# Side-chain swaps in a nanobody against a putative pterin-4-alpha-carbinolamine dehydratase

The target was a putative pterin-4-alpha-carbinolamine dehydratase from Bacillales.

Target sequence: MAERLTDDEIQAALAKVPEWRLEEKTIWRRYRFPSFMEAVGFVNRVAEVAERRNHHPFISLDYKVVTLRLTSWHAGGLTQADFDEAAEFDALYGSAGQA

Starting nanobody, numbered sequentially along the chain: QVQLVESGGGLVQTGDSLRLSCAASGRTSDILFMGWFRQAPGKERELVAAIDVRIDRTYYADFAKGRFTISRDNAKNMLYLRMSSLKPEDTAVYYCAALAAVYEGPYVTLKEYWGQGTQVTVSS

The predicted pose of the binder on its target:
Amino acid sequence: MAERLTDDEIQAALAKVPEWRLEEKTIWRRYRFPSFMEAVGFVNRVAEVAERRNHHPFISLDYKVVTLRLTSWHAGGLTQADFDEAAEFDALYGSAGQA
Amino acid sequence: QVQLVESGGGLVQTGDSLRLSCAASGRTSDILFMGWFRQAPGKERELVAAIDVRIDRTYYADFAKGRFTISRDNAKNMLYLRMSSLKPEDTAVYYCAALAAVYEGPYVTLKEYWGQGTQVTVSS
Repeated sequence: MAERLTDDEIQAALAKVPEWRLEEKTIWRRYRFPSFMEAVGFVNRVAEVAERRNHHPFISLDYKVVTLRLTSWHAGGLTQADFDEAAEFDALYGSAGQA
Repeated sequence: QVQLVESGGGLVQTGDSLRLSCAASGRTSDILFMGWFRQAPGKERELVAAIDVRIDRTYYADFAKGRFTISRDNAKNMLYLRMSSLKPEDTAVYYCAALAAVYEGPYVTLKEYWGQGTQVTVSS
């Protein structure tokens, strides 16, 4: 079973994905786009990553804004898988050098 | 906006089987995960089994593998836990729980919902 990260481990992992915010047992980020179709395109790429990882975010699309939320609720909180996937979503958005 | 009610607990003997049920009501289409947790006296609450309901992926604690089966009936909004080969150390209050989307203004968040619990007591 994947192990839940400690609070200290979560803070270290958040430093590697600085645009993501912690909310209890989840992390979330908003992604903003110049057009609705670009936002939809991003959602499609997010879906491809989620299927490959078999780890699916909660996806919210409001016109040109996409909000993603990740959790490992079955493990009781957040695991490294949540942060690894968050980093891949950031790379899709076009900012691979953020660290 | 999600209500969970457990049933099926009781007093049984070592080696017996028991099926717990959880009825979900309210905004059940917004549920992402459902699961069973347990808490024995003096111990922390621990996962027994969970389902990611969107992809039907199940997860089991090590002590539950091979003895317990989580399942659900989507049409009836029911979650089940079939427990077999019960042992005295399985004695606990068993809780049904869910993680669901909650819409607050222009944003959505994820919130946990818990039932009141059902007691399972396994005598030697």

None of these binders was made or assayed; all structures and binding effects are predictions.

1. F33Y/Y107R was predicted to be neutral, and the starting design was kept. In the binder's CDR1, tyrosine lay against target W73 as F33 had. In CDR3, R107 traded the tyrosine's packing on target R30 for a salt bridge with target E23, but sat near the positive charge of target R69. Attraction and repulsion may have cancelled.

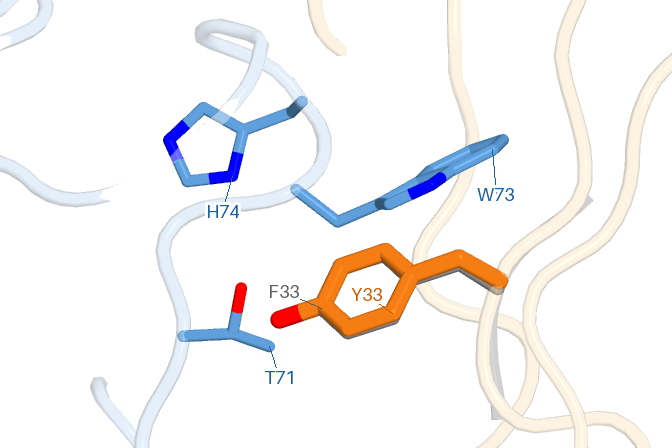
F33Y with target T71, W73 and H74, showing the old side chain in gray, the new one in orange and target residues in blue. The close-ups each come from a single predicted structure, whose polar contacts are dashed; some don't hold up in repeat predictions, and the text doesn't count them.

2. With L110I in CDR3, the modelled interface deteriorated. Isoleucine touched target T26, F58 and R69 just as leucine had, and binder L47 gained contact with target H74, so the contacts did not explain the decline. Branching closer to the backbone may suit this site less well.

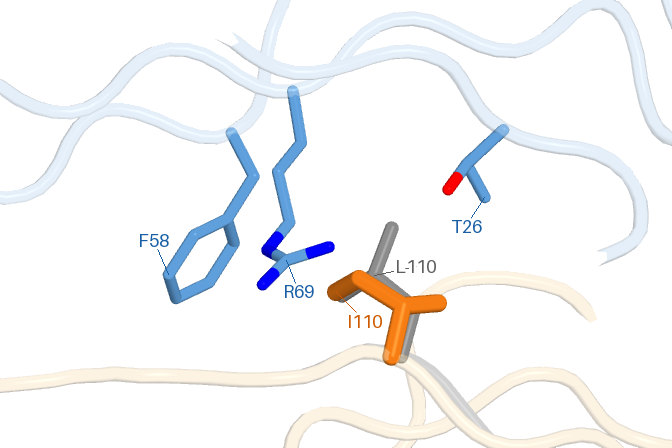
L110I beside target T26, F58 and R69.

3. L110W was predicted to be strongly deleterious. Leucine had rested against target T26, F58 and R69, whereas the mutant could not be placed reliably on the target. The indole was perhaps too large for the space between those residues.

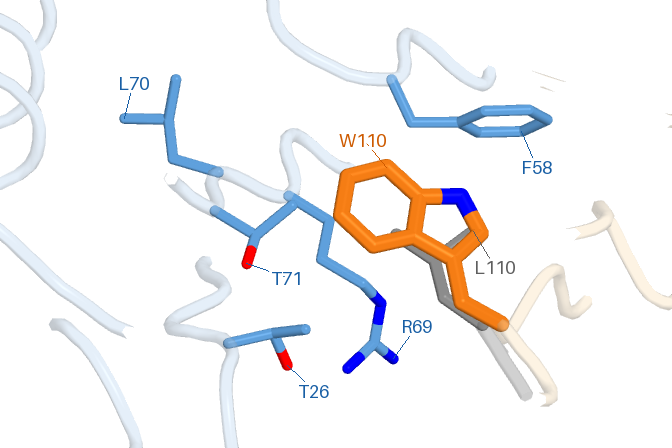
L110W with target T26, F58, R69, L70 and T71.

4. The CDR3 swap T109R was expected to neither help nor hurt, and was not kept. Threonine and arginine both only grazed target E23 and R69. The added positive charge formed no salt bridge with the glutamate, consistent with a position on the fringe of the interface.

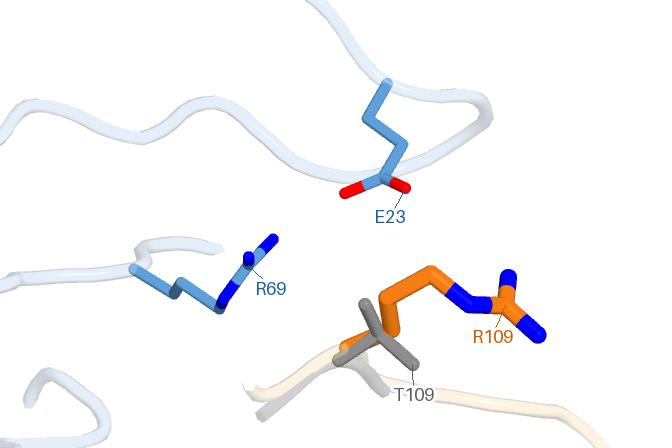
T109R near target E23 and R69.

5. F33A/I55T was expected to hurt binding. Alanine still touched target W73, though with less surface to offer than a phenyl ring. In CDR2, the smaller, polar threonine gave up the contact of I55 with target H56. Binder R54 and R57 also lost their hydrogen bonds to the target backbone at P57 and N54, respectively. CDR2 seemed to have loosened, but neither swap could be singled out.

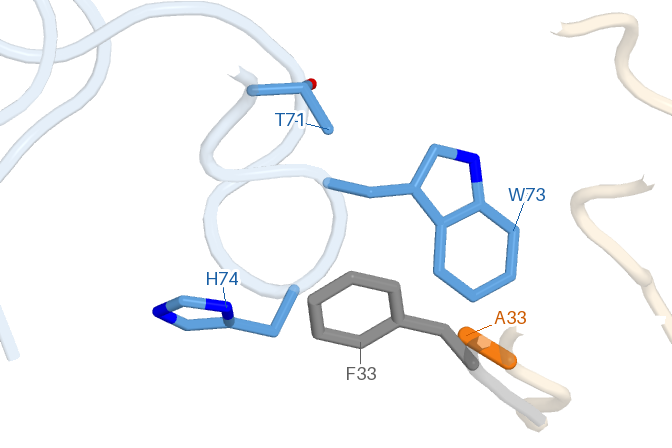
F33A with target T71, W73 and H74.

6. Under F33Y/L110E, the modelled interface deteriorated sharply. No dependable bound arrangement emerged, leaving the new contacts unknown. F33Y had been tolerated in mutant 1, so suspicion fell on the glutamate, which put a charge where leucine had covered target T26, F58 and R69. Partly burying a carboxylate is costly, although this pair did not isolate that effect.

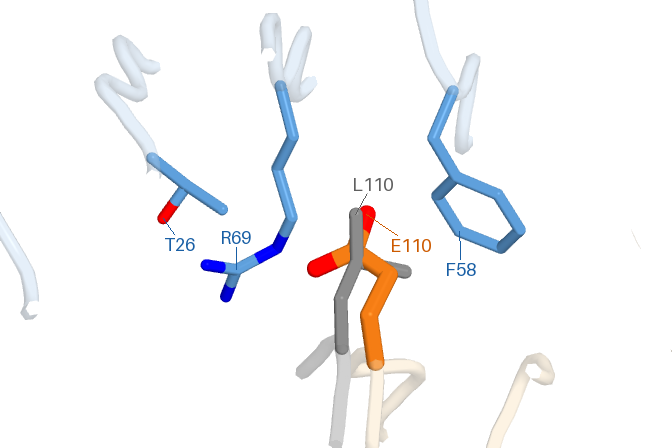
L110E among target T26, F58 and R69.

7. L99Y/T109Y, both in CDR3, was predicted to be beneficial and became the best design so far. Binder L99 had touched only target W73; tyrosine kept that contact, reached target T71 and hydrogen-bonded to target T26. Binder Y109, like the threonine, merely brushed target E23 and R69. Elsewhere, binder F33 gained contact with target T71 and binder Y107 a hydrogen bond to target E23, while binder L110 drew away from target T26 and R69. The longer reach of Y99 was the likelier cause, though the swaps came together.

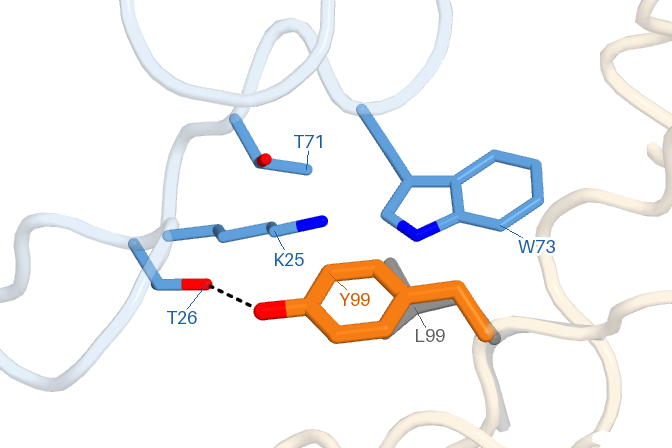
L99Y with target K25, T26, T71 and W73.

8. L32M/A97L was expected to hurt badly relative to the new best design so far. Binder L32 in CDR1 had leaned on target F58, and binder A97 in CDR3 on target W73; the mutant's position on the target was uncertain. Leucine may have crowded the tryptophan, or flexible methionine may have fitted the phenylalanine poorly.

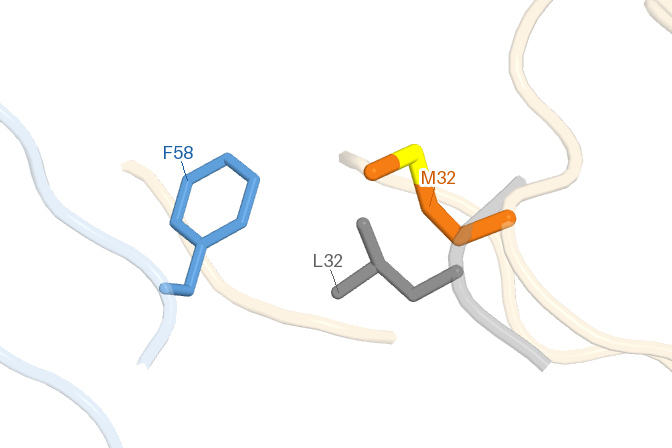
L32M next to target F58.

9. For L32G/Y99W, the prediction was strongly deleterious. There was no trustworthy complex to inspect. Glycine removed the side chain that had met target F58, while tryptophan enlarged the ring beside target T71 and W73 and lacked the tyrosine hydroxyl available to target T26. Either change could have been responsible.

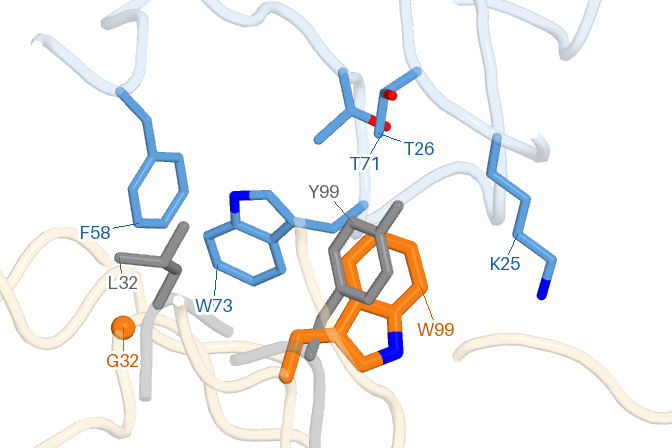
Y99W and L32G with target K25, T26, F58, T71 and W73.

10. G35V, in CDR1, made the modelled interface deteriorate severely. The glycine had been only marginally in touch with target W73, yet with valine the binder found no convincing placement. There may be no room for a branched side chain here, either against the target or within the nanobody itself.

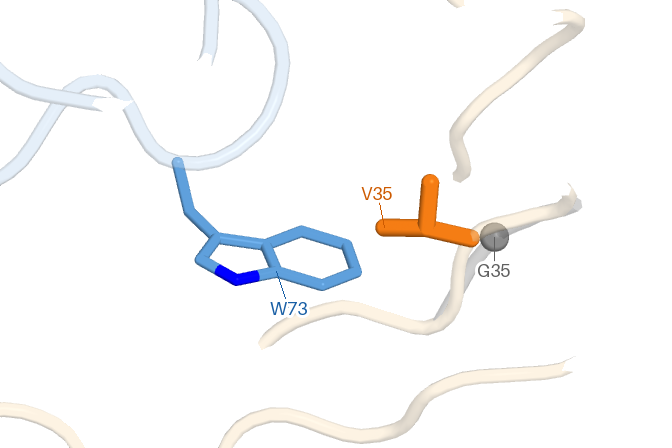
G35V laid onto the earlier design's pose, with target W73.

11. With E112D in CDR3, the modelled interface improved, and the swap was carried forward. Aspartate preserved the salt bridge with target K25 and the hydrogen bond to target W73, while its packing shifted from that tryptophan to the lysine. Binder A50 gained contact with target W73, and binder Y99 and L110 settled against target T26, although the tyrosine lost its hydrogen bond there. The shorter acid may have let neighbouring residues sit closer while holding the same polar partners.

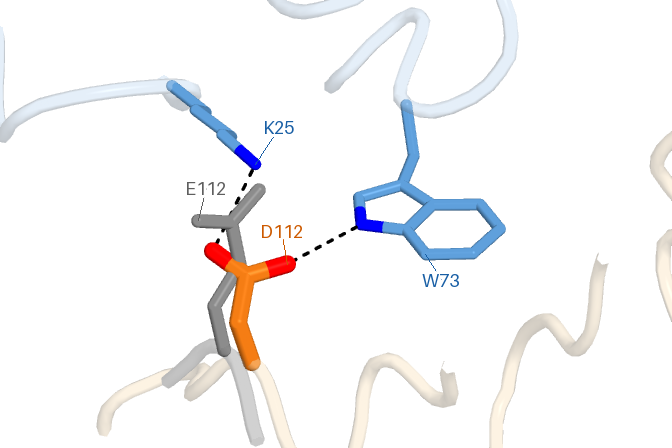
E112D with target K25 and W73.

12. R54M/L110I was predicted to be highly deleterious. The mutant had no well-defined binding mode. In the best design so far, binder R54 in CDR2 lay against target H56 and hydrogen-bonded to the backbone of target H56 and P57, bonds that a methionine side chain cannot donate. Binder L110 touched target T26 and F58. L110I alone had been less damaging in an earlier background, suggesting that losing the arginine added to the cost.

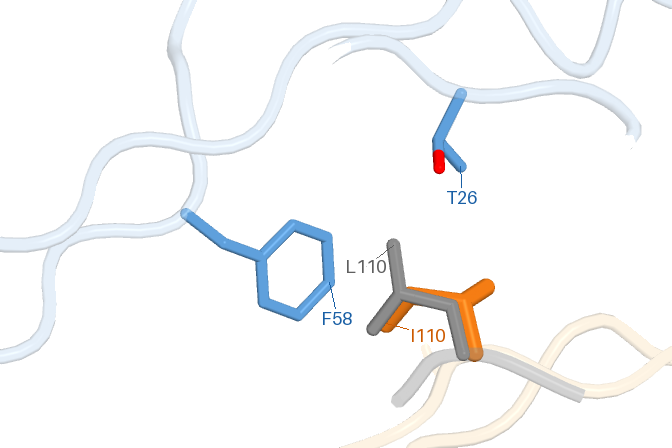
L110I beside target T26 and F58.

13. Y59W, in CDR2, was expected to help and joined the best design so far. Both rings rested on target H74, and no new partner appeared. The broader indole may have covered the histidine more fully, but the contacts alone did not account for the gain.

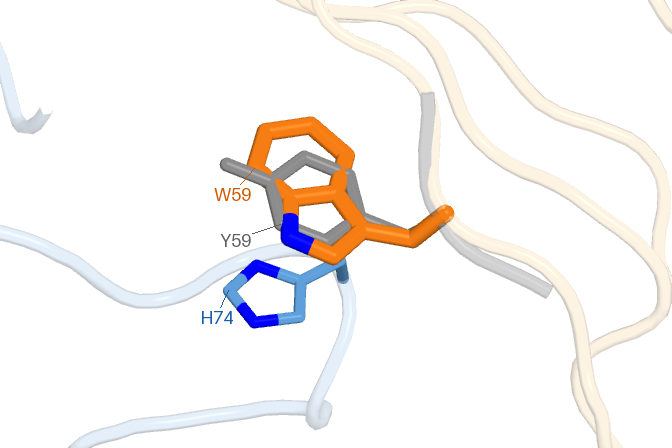
Y59W next to target H74.

14. R54A was expected to hurt binding greatly. The arginine's hydrogen bonds to the backbone of target H56 and P57 disappeared, and alanine made no lasting contact. The losses spread: binder F33, A50 and I55 parted from target T71, H74 and H56, respectively. As mutant 12 had hinted, a long hydrogen-bond donor here appeared to anchor CDR2 to this target loop.

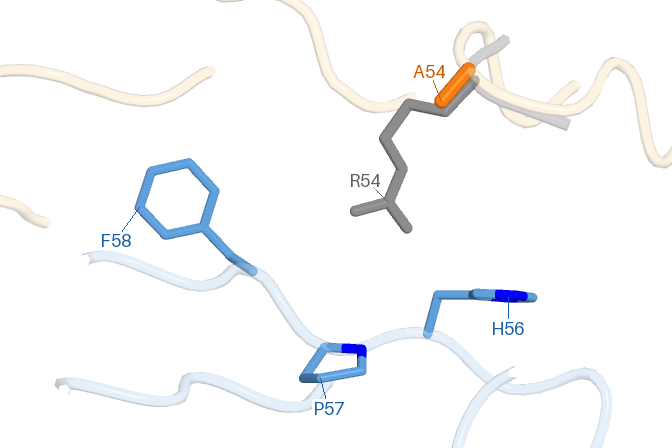
R54A with target H56, P57 and F58.

15. V108I in CDR3 left the modelled interface essentially unchanged, so valine stayed. Both residues sat against target F58 and made a backbone hydrogen bond to target R69. The extra carbon was apparently accommodated without adding anything useful.

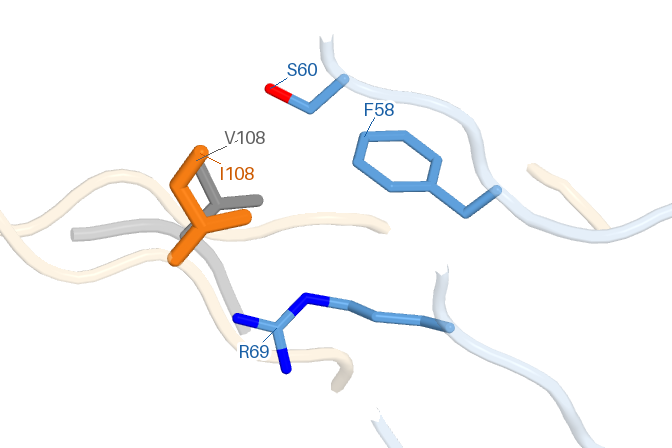
V108I with target F58, S60 and R69.

16. The CDR3 pair A98W/V108Y was predicted to be deleterious. Binder W98 only skimmed target W73, as alanine had. Binder Y108 kept contact with target F58 and a hydrogen bond to target R69, and added packing against target S60 and R69. Binder D30 and L110 also gained contact with target F58 and R69, respectively. These additions did not explain the result; either bulky ring might have strained the loop.

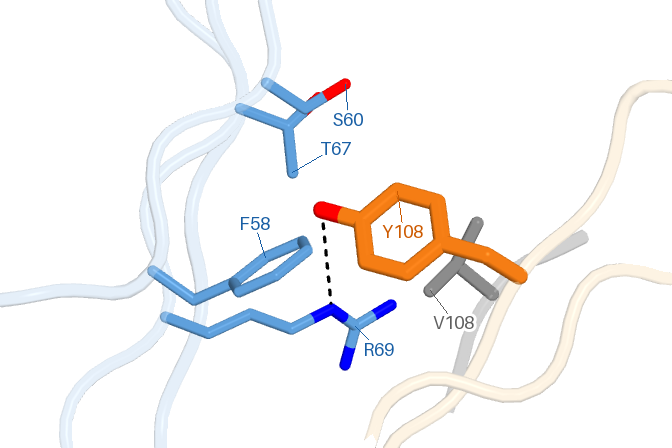
V108Y among target F58, S60, T67 and R69.

17. After V53W in CDR2, the modelled interface deteriorated. Neither side chain consistently touched the target, but binder R54 lost its hydrogen bond to the backbone of target P57, and binder I55 and F33 lost contact with target H56 and T71, respectively. The large ring probably acted indirectly, by displacing its neighbours.

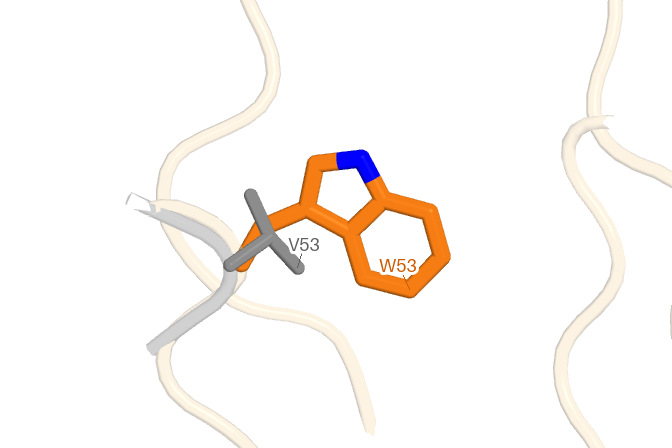
V53W, with no target residue close enough to be drawn.

18. F33E/Y99L was expected to hurt severely. Binder F33 had touched target T71 and W73, and binder Y99 had spanned target K25, T26, T71 and W73; each replacement kept only the tryptophan. Binder A50 left target W73, and binder R54 lost its bonds to the target backbone, although binder L110 picked up target F58 and R69. Removing both rings and adding a charge may have unsettled the packing around target W73.

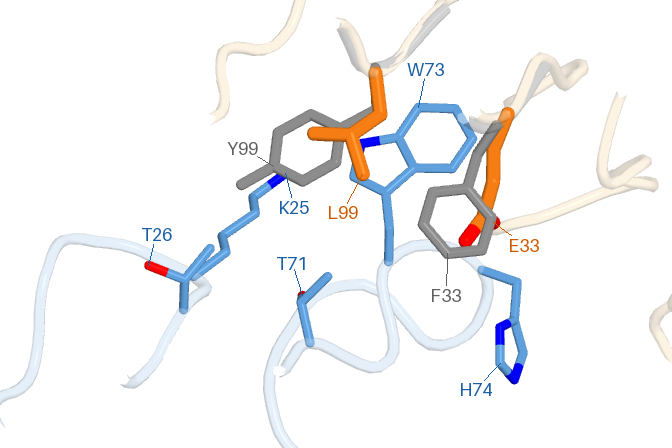
Y99L and F33E with target K25, T26, T71, W73 and H74.

19. Y99L alone was predicted to be deleterious. Leucine retained target W73 but no longer reached target K25, T26 or T71. Binder F33 also lost target T71, while binder L110 again gained target F58 and R69. Since binder Y109 stayed in place, this reversal isolated a contribution from Y99. The decline was milder than in mutant 18, implying that F33E carried its own cost.

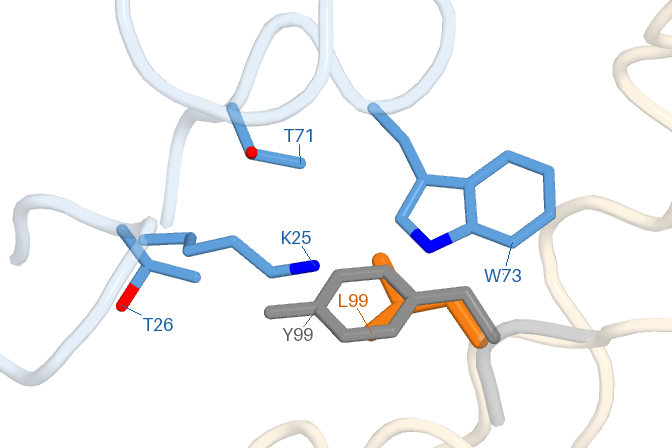
Y99L with target K25, T26, T71 and W73.

The best design overall was mutant 13, carrying Y59W/L99Y/T109Y/E112D. Its modelled interface was greatly improved over the start and was predicted with confidence.

Final sequence: QVQLVESGGGLVQTGDSLRLSCAASGRTSDILFMGWFRQAPGKERELVAAIDVRIDRTWYADFAKGRFTISRDNAKNMLYLRMSSLKPEDTAVYYCAAYAAVYEGPYVYLKDYWGQGTQVTVSS

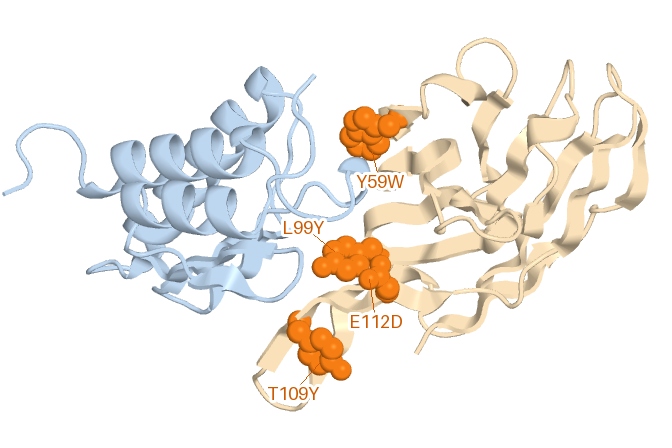
The whole final complex, with the target in pale blue, the binder in pale orange and side chains that differ from the start as orange spheres.

Against this target, the predictions favor a binder that surrounds target W73 and H74 with aromatic rings and small residues. On the binder, that means tyrosine at 99 to reach across to target K25, T26 and T71, an aromatic ring at 33, tryptophan at 59, and F37, A50 and A97 alongside. They also favor two polar anchors: arginine at binder 54 for the backbone of target H56 and P57, supported by binder I55 and R57, and aspartate over glutamate at binder 112 for target K25 and W73. Near target F58 and T26, they favor moderate aliphatic side chains on the binder, with leucine at 110 and valine or isoleucine at 108. Binder 109 appeared permissive, and no separate benefit of its tyrosine was shown.

The predictions argue against removing binder R54, putting an acid at 33, replacing L110 with isoleucine, tryptophan or probably glutamate, and adding bulk at 35 or 53, even though those last positions hardly met the target. Swaps at binder 32, 55, 97 and 98, like tryptophan at 99 and tyrosine at 108, were tried only in unfavorable pairs, so the case for avoiding each is less certain.